# A nanobody against a bacterial MPN domain-containing protein

A tryptophan in a surface loop of this bacterial MPN domain-containing protein offers a binder two things: a broad aromatic face to lie against and a ring NH that can donate a hydrogen bond. The binder here is a nanobody of 114 residues. All structures are computed, and every outcome is a prediction drawn from the modelled interface, not a measurement.

Target sequence: MSAILHLPLPVLDALRAVAHAGYPHETCGLLIGQREEPQYCRVHSMHPARNLNRERARDRYELDPADYLAAEQAARDAGLDVVGVWHTHPDHPAVPSETDRAAAWEGWSYLILSVNRDGVAAVKSWRLSGDVFEEEELES

Starting nanobody: QVQLVESGGGLVQAEGSLRLSCLVSGDDFSLALVGWYRQAPGKQREFVARITFRGFTKYADSVRGRFTISKDNSKKTLYLQMGSLQPEDTAVYYCRLGLFGAYWGQGTQVTVSS

Modelled complex:
Amino acid sequence: MSAILHLPLPVLDALRAVAHAGYPHETCGLLIGQREEPQYCRVHSMHPARNLNRERARDRYELDPADYLAAEQAARDAGLDVVGVWHTHPDHPAVPSETDRAAAWEGWSYLILSVNRDGVAAVKSWRLSGDVFEEEELES
Amino acid sequence: QVQLVESGGGLVQAEGSLRLSCLVSGDDFSLALVGWYRQAPGKQREFVARITFRGFTKYADSVRGRFTISKDNSKKTLYLQMGSLQPEDTAVYYCRLGLFGAYWGQGTQVTVSS
Repeated sequence: MSAILHLPLPVLDALRAVAHAGYPHETCGLLIGQREEPQYCRVHSMHPARNLNRERARDRYELDPADYLAAEQAARDAGLDVVGVWHTHPDHPAVPSETDRAAAWEGWSYLILSVNRDGVAAVKSWRLSGDVFEEEELES
Repeated sequence: QVQLVESGGGLVQAEGSLRLSCLVSGDDFSLALVGWYRQAPGKQREFVARITFRGFTKYADSVRGRFTISKDNSKKTLYLQMGSLQPEDTAVYYCRLGLFGAYWGQGTQVTVSS
């Protein structure tokens, strides 16, 4: 049974804007929401984070732990959780790399936005199932 | 630089208990996402449990209700209390730290005899 990530249009629009504005650099952040069922997660908002990888991300991104903590606190203040991570792939498909897989935590959604000079070309979401990323269905 | 050292593994009979510890050397333990994984012979490494900075936990279904993850930020130590152990819990247990660029310990062997 495929997992579903509910991503409201206002959140998706904000993500597309941040992704395009950050091109050609990789940008990243947290997703704040609530996992309502094992196979269903509702996103309420996103929280941008600094990407510590200043050397042109061949390894993609290094999300600042301080921004993670800020997002966790914001989520708790709202009665929610951090449910995932988003990041961009400048000029590359919205599929996870081996580095993304190695860094993934079980139970989180990994939203990837493929972005180029003209804007966001694709948005896909992934969850780790055992050792393998499986694509989640996006719902808005 | 971050190093993780697991301890507390060993041989235990089925239905027994063990407590694993992971001592973390480094600057940001209190800011980190930390957890436990395990790898049985011939199998892929699998998730066991994690705990967030603020103490929120998640468990693999296979261990829910039997294992308890906890941490002590002042001692920079992550714990895994394992109860009701079964032979299928036999594995090398690894601690993991980091949101990205995960750091891994060398592992500690847990063997559950029937």

Numbering runs sequentially along each chain, without an antibody scheme. The target's tryptophan is W105, and the starting nanobody surrounds it with L33, Y37, R50, R96 and G98. Nearby lie a target helix bearing P65, Y68, L69, E72, Q73 and R76, and a target loop running from Y61 to L63. Every swap is made in the binder, and each variant is compared with the incumbent, the best design so far.

1. Under L99I, in CDR3, predicted binding to the target is improved. The leucine rests on the target's Y68 and W108. Isoleucine keeps both, reaches the target's L63, and forms backbone hydrogen bonds to its E62 and W105 as the pose shifts. Binder F100 also bonds to target E62, while binder R96 releases the backbone of target A104. Branching nearer the main chain may seat the loop better in this hydrophobic patch. The variant becomes the incumbent.

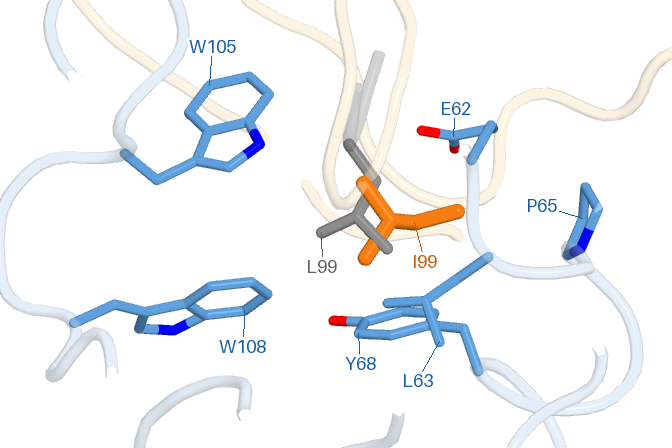
L99I beside target E62, L63, P65, Y68, W105 and W108, with the old side chain gray, the new one orange and target residues blue. Dashes in these pictures mark polar contacts in a single prediction; the discussion ignores those that don't recur across predictions.

2. G98L, also in CDR3, is classed as strongly affinity-reducing in the prediction. The glycine's backbone hydrogen-bonds to the target's W105, whereas the leucine variant cannot be placed reliably on the target. Such a close main-chain approach may leave no room for a bulky side chain. Glycine stays.

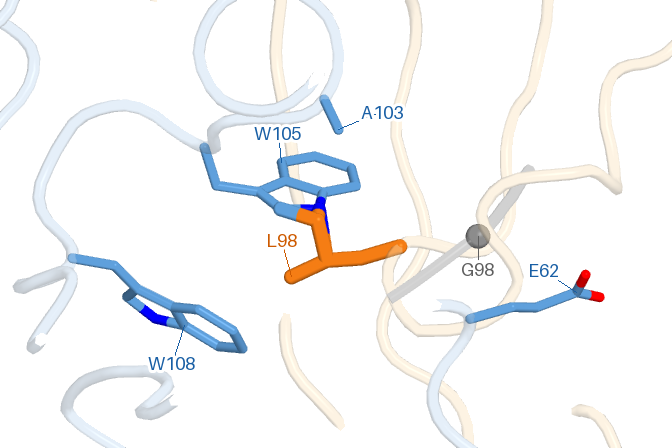
G98L with target E62, A103, W105 and W108.

3. With L33E in CDR1 and G98T and G101R in CDR3, the binder is predicted to fall far below the incumbent. Binder L33 had lain against the target's W105 and W108, and the two glycines had made backbone hydrogen bonds to its W105 and E62, respectively. No dependable binding arrangement emerges. A carboxylate against aromatic rings and renewed crowding at position 98 are plausible causes, but the swaps cannot be separated, and none is kept.

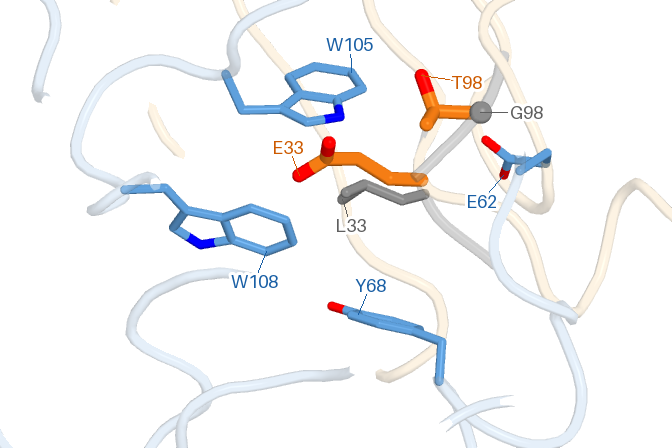
L33E and G98T, laid onto the earlier design's pose, with target E62, Y68, W105 and W108.

4. In the variant combining A32S in CDR1, F56R in CDR2 and the reversion I99L, modelled recognition is far poorer than in the incumbent. Position 32 gives up the target's L69 and merely grazes its P65. Position 56 leaves the target's R76 for a salt bridge with its D81. Leucine at 99 keeps the hydrophobic neighbors but loses the backbone bonds to target E62 and W105, and the pose shifts. The new salt bridge seemingly fails to repay these losses, though no single swap can be blamed. The incumbent stands.

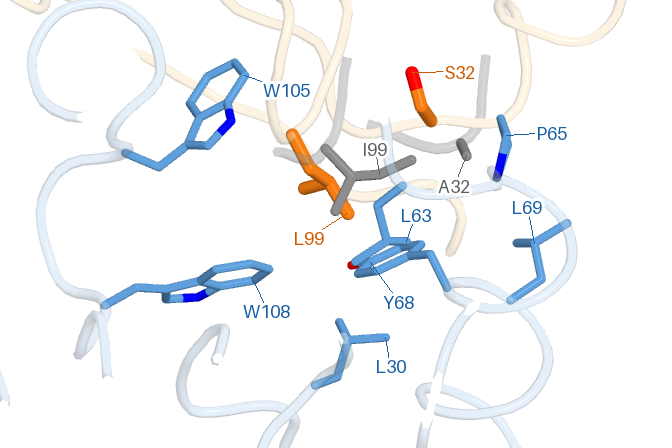
I99L and A32S with target L30, L63, P65, Y68, L69, W105 and W108.

5. The variant carrying R54L in CDR2 and F100S in CDR3 is judged far better in computed binding. The arginine engaged only the target's Q73. Leucine lies along its E72, Q73 and R76 and adds a backbone hydrogen bond to E72, suggesting that the carbon stems of these polar residues make a useful packing surface. At 100, serine keeps the target's Y61, abandons the phenylalanine's contacts with V85, H87 and E62, and hydrogen-bonds to the L63 backbone. Binder R96 regains target A104, although binder I99 and G101 lose their bonds to target E62. The swaps share the credit, and both enter the incumbent.

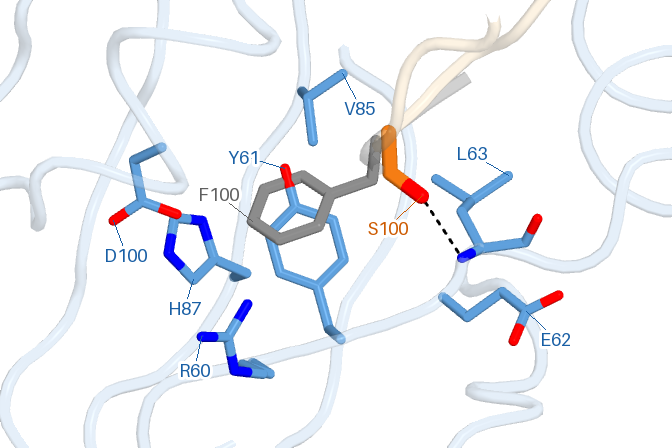
F100S with target R60, Y61, E62, L63, V85, H87 and D100.

6. L33P, in CDR1, probably impairs binding. Leucine spans the target's W105 and W108, while proline keeps W105 and exchanges W108 for Y68. The shorter ring may cover the tryptophan pair less well in this setting, and it also constrains the loop, where binder L31 replaces F29 against target P65. The incumbent keeps leucine.

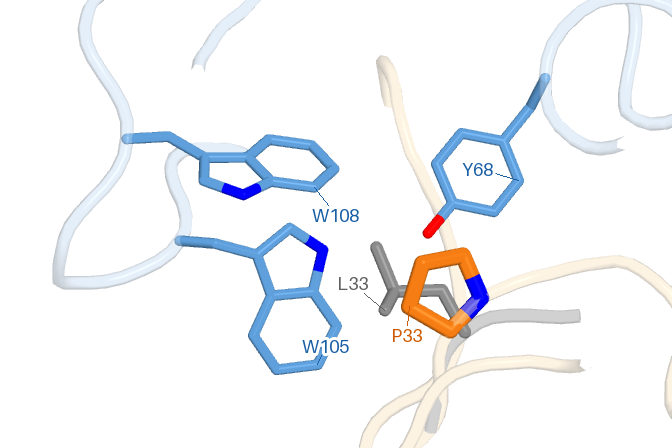
L33P with target Y68, W105 and W108.

7. Under T52S and F53A, both in CDR2, predicted binding is essentially preserved. Serine retains the threonine's hydrogen bond to the target's E72 and touches its Y68, so a hydroxyl appears sufficient here. Alanine loses the phenylalanine's packing on target L69 and its backbone bond to E72. Binder L54 moves from target R76 onto L69, perhaps compensating. Neither swap is adopted.

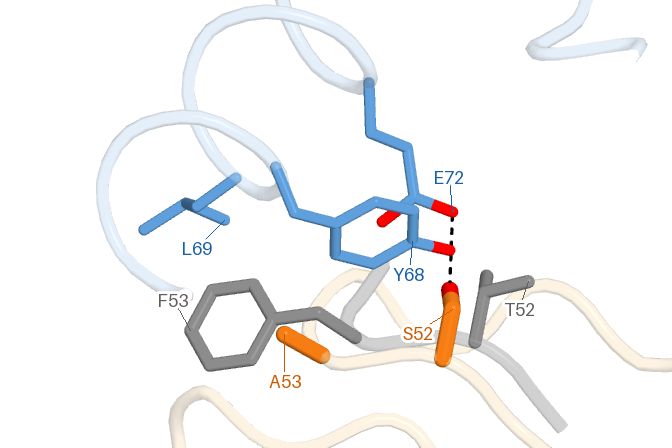
T52S and F53A with target Y68, L69 and E72.

8. G35P, at the end of CDR1, is classed by the prediction as strongly affinity-reducing. Both residues only brush the target's W105, but with proline the binder's framework residues Y37 and F47 lose their hold on that ring. Proline lacks a backbone NH and restricts main-chain angles, so it may distort the strand that supports them. The incumbent is unchanged.

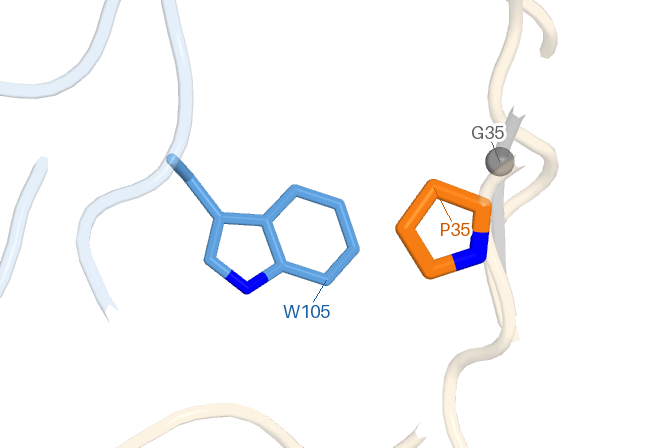
G35P with target W105.

9. With F53A alone in place in CDR2, the binder is predicted to roughly match the incumbent. Again the alanine makes only slight contact with the target's L69 and E72, and again binder L54 takes up L69 at the expense of R76. The aromatic ring seems dispensable when a neighbor can cover the same surface. The swap is not taken up here.

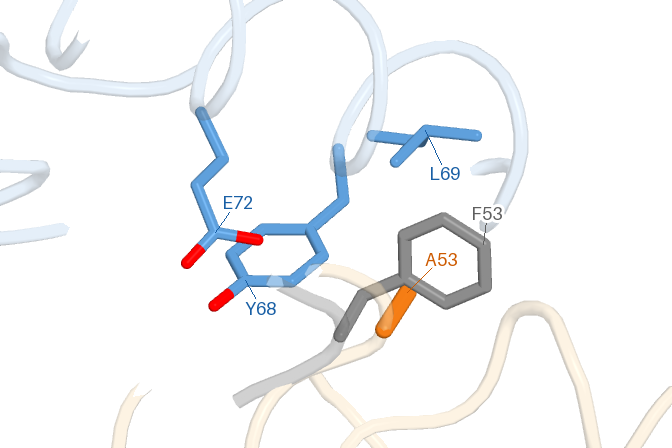
F53A with target Y68, L69 and E72.

10. In the R96Q variant, altered in CDR3, modelled recognition is poorer than in the incumbent. Arginine lies against the target's W105 and hydrogen-bonds to the backbone of its A103 and A104. Glutamine keeps the ring contact but neither bond, probably because it is shorter and has fewer donors. Binder Y37 gains a bond to the backbone of target E106, but binder Q44 loses its bond to target D131, and binder R45 comes near the like charge of target R101. Arginine is retained.

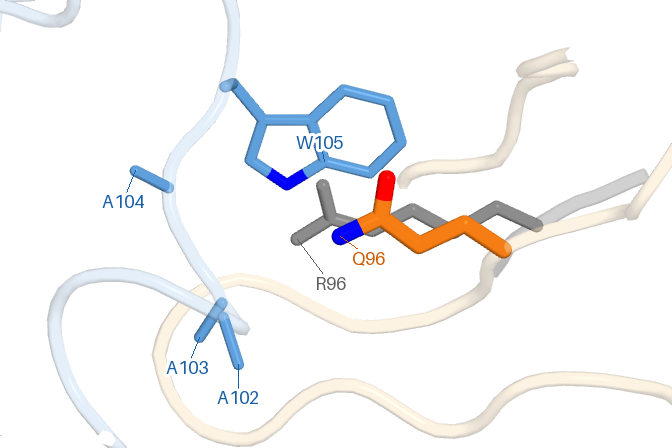
R96Q with target A102, A103, A104 and W105.

11. The variant with R50N in CDR2 and S100R in CDR3 is judged worse in computed binding. Asparagine still touches the target's W105 but loses the bond to its E106 backbone. Arginine at 100 trades the serine's bond to target L63 for bonds to the D59 and Y61 backbones and a salt bridge with target D100. Exposed polar contacts must compete with water, which may limit their worth, but either swap could cause the decline. Both are dropped.

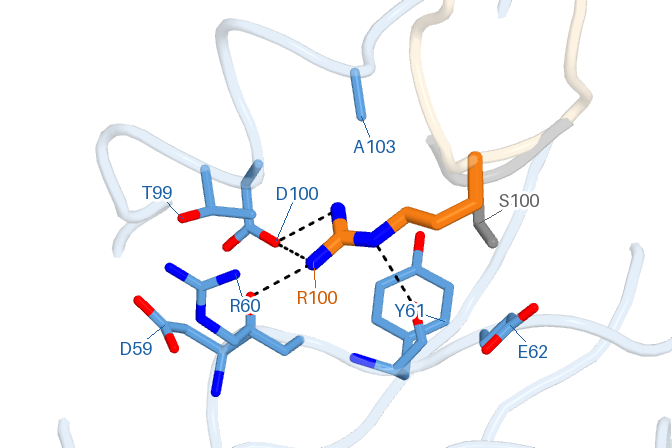
S100R with target D59, R60, Y61, E62, T99, D100 and A103.

12. Together, L33P in CDR1, F53A in CDR2 and G101V in CDR3 probably improve binding. Proline again exchanges the target's W108 for Y68 while holding W105. Alanine now also meets target Y68 and keeps the backbone bond to E72, leaving L69 to binder L54. Valine rests against target E62, where the glycine had only skimmed A103. Binder D28 and L31 settle on target P65, while binder R50 loses its bond to target E106. Singly, L33P was predicted to be harmful and F53A neutral, so the gain may come from the valine or from the swaps fitting together. All three pass into the incumbent.

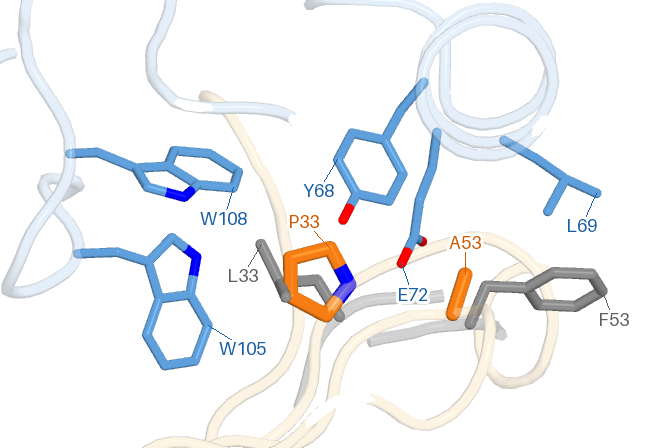
L33P and F53A with target Y68, L69, E72, W105 and W108.

13. Under A102V, in CDR3, predicted binding is about the same. Either side chain touches the target's A103, and binder R96 picks up a bond to the backbone of the target's own A102. The extra methyl groups apparently find little more to cover. Alanine remains.

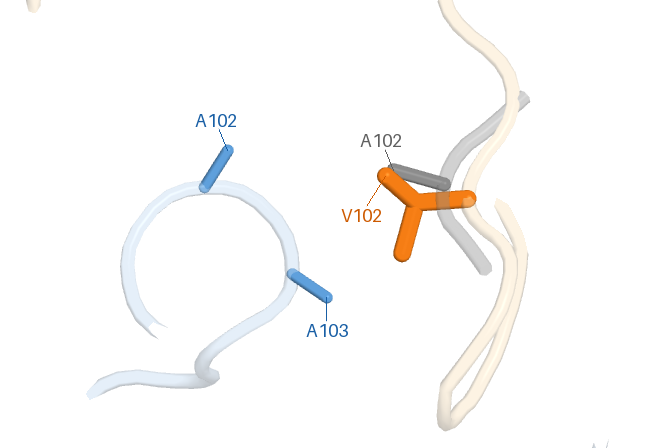
A102V in the binder with target A102 and A103.

14. D28G in CDR1, paired with L54F in CDR2, is classed as affinity-reducing in the prediction. Glycine forfeits the aspartate's contact with the target's P65. Phenylalanine meets the same target residues as leucine, L69, E72, Q73 and R76, so its bulk finds no new partner. Binder A53 also slips off target Y68, and binder Q44 loses its bond to target D131. A looser CDR1 or a poorer fit on the helix could be responsible, and the pair is set aside.

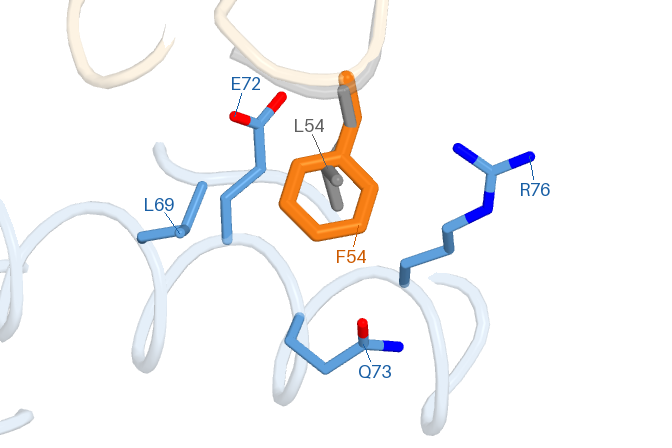
L54F with target L69, E72, Q73 and R76.

15. With A32L in place in CDR1, the binder is expected to perform about as well as the incumbent. Alanine scarcely reaches the target's Y68, whereas leucine leans on its P65. Binder I99, however, loses target P65 and L63, so one contact may simply replace others. The incumbent holds.

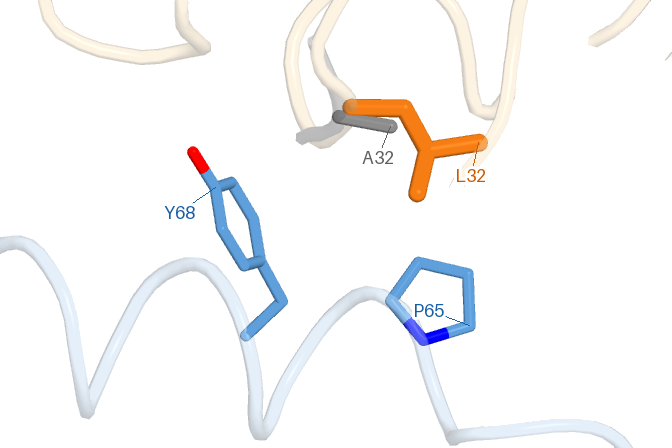
A32L with target P65 and Y68.

16. In the variant joining S30P and A32L in CDR1 with A102V in CDR3, modelled recognition is about equal to that of the incumbent. Position 30 has no lasting contact with the target as either serine or proline. Leucine again takes target P65 from binder I99, and valine, like alanine, touches target A103. Two individually neutral swaps and one away from the interface bring no evident gain, and none is carried forward.

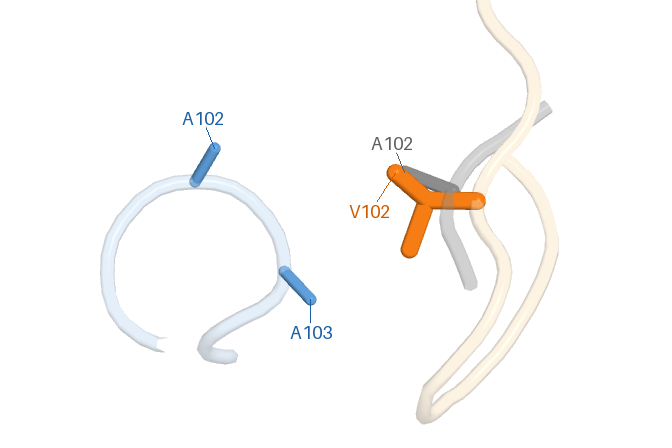
A102V in the binder with target A102 and A103.

The best design overall is variant 12, which carries L33P, F53A, R54L, L99I, F100S and G101V. It is predicted to bind far better than the starting nanobody, through a confidently modelled interface.

Final nanobody: QVQLVESGGGLVQAEGSLRLSCLVSGDDFSLAPVGWYRQAPGKQREFVARITALGFTKYADSVRGRFTISKDNSKKTLYLQMGSLQPEDTAVYYCRLGISVAYWGQGTQVTVSS

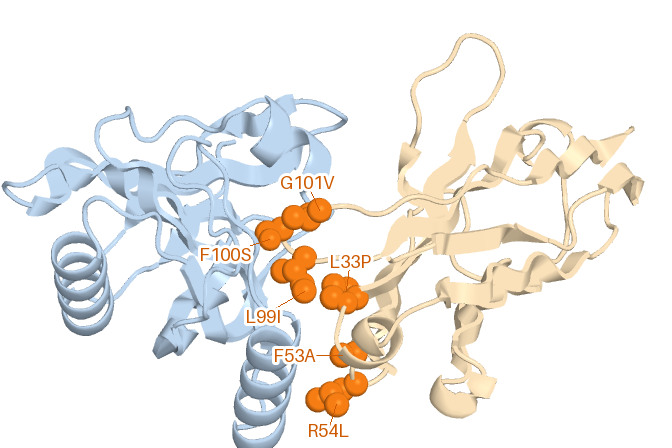
The final complex, with the target pale blue, the binder pale orange and the side chains that differ from the start as orange spheres.

The predictions favor a binder that encloses the target's W105. Binder P33, Y37, F47 and R50 pack around the ring, G98 bonds to it through the main chain, and a long hydrogen-bond donor, R96, holds the adjacent target backbone at A103 and A104. Beside it, binder position 99 does better with isoleucine than with leucine against target L63, P65, Y68 and W108.

Along the target's helix, the models favor a hydroxyl at binder 52 for E72 and an aliphatic side chain at 54 spanning L69 to R76, while 53 can be small. Against the target's Y61 to L63 loop, they favor a small polar residue at binder 100 and valine at 101. The choices at 54, 100 and 101 are supported only in combination, and proline at 33 only alongside its companion swaps.

The predictions argue against replacing the binder's glycine at 98 with a larger residue, putting proline at 35, or shortening the arginine at 96. Extra bulk at 32 or 102 brings no predicted benefit, and neither variant that gains a salt bridge comes out ahead.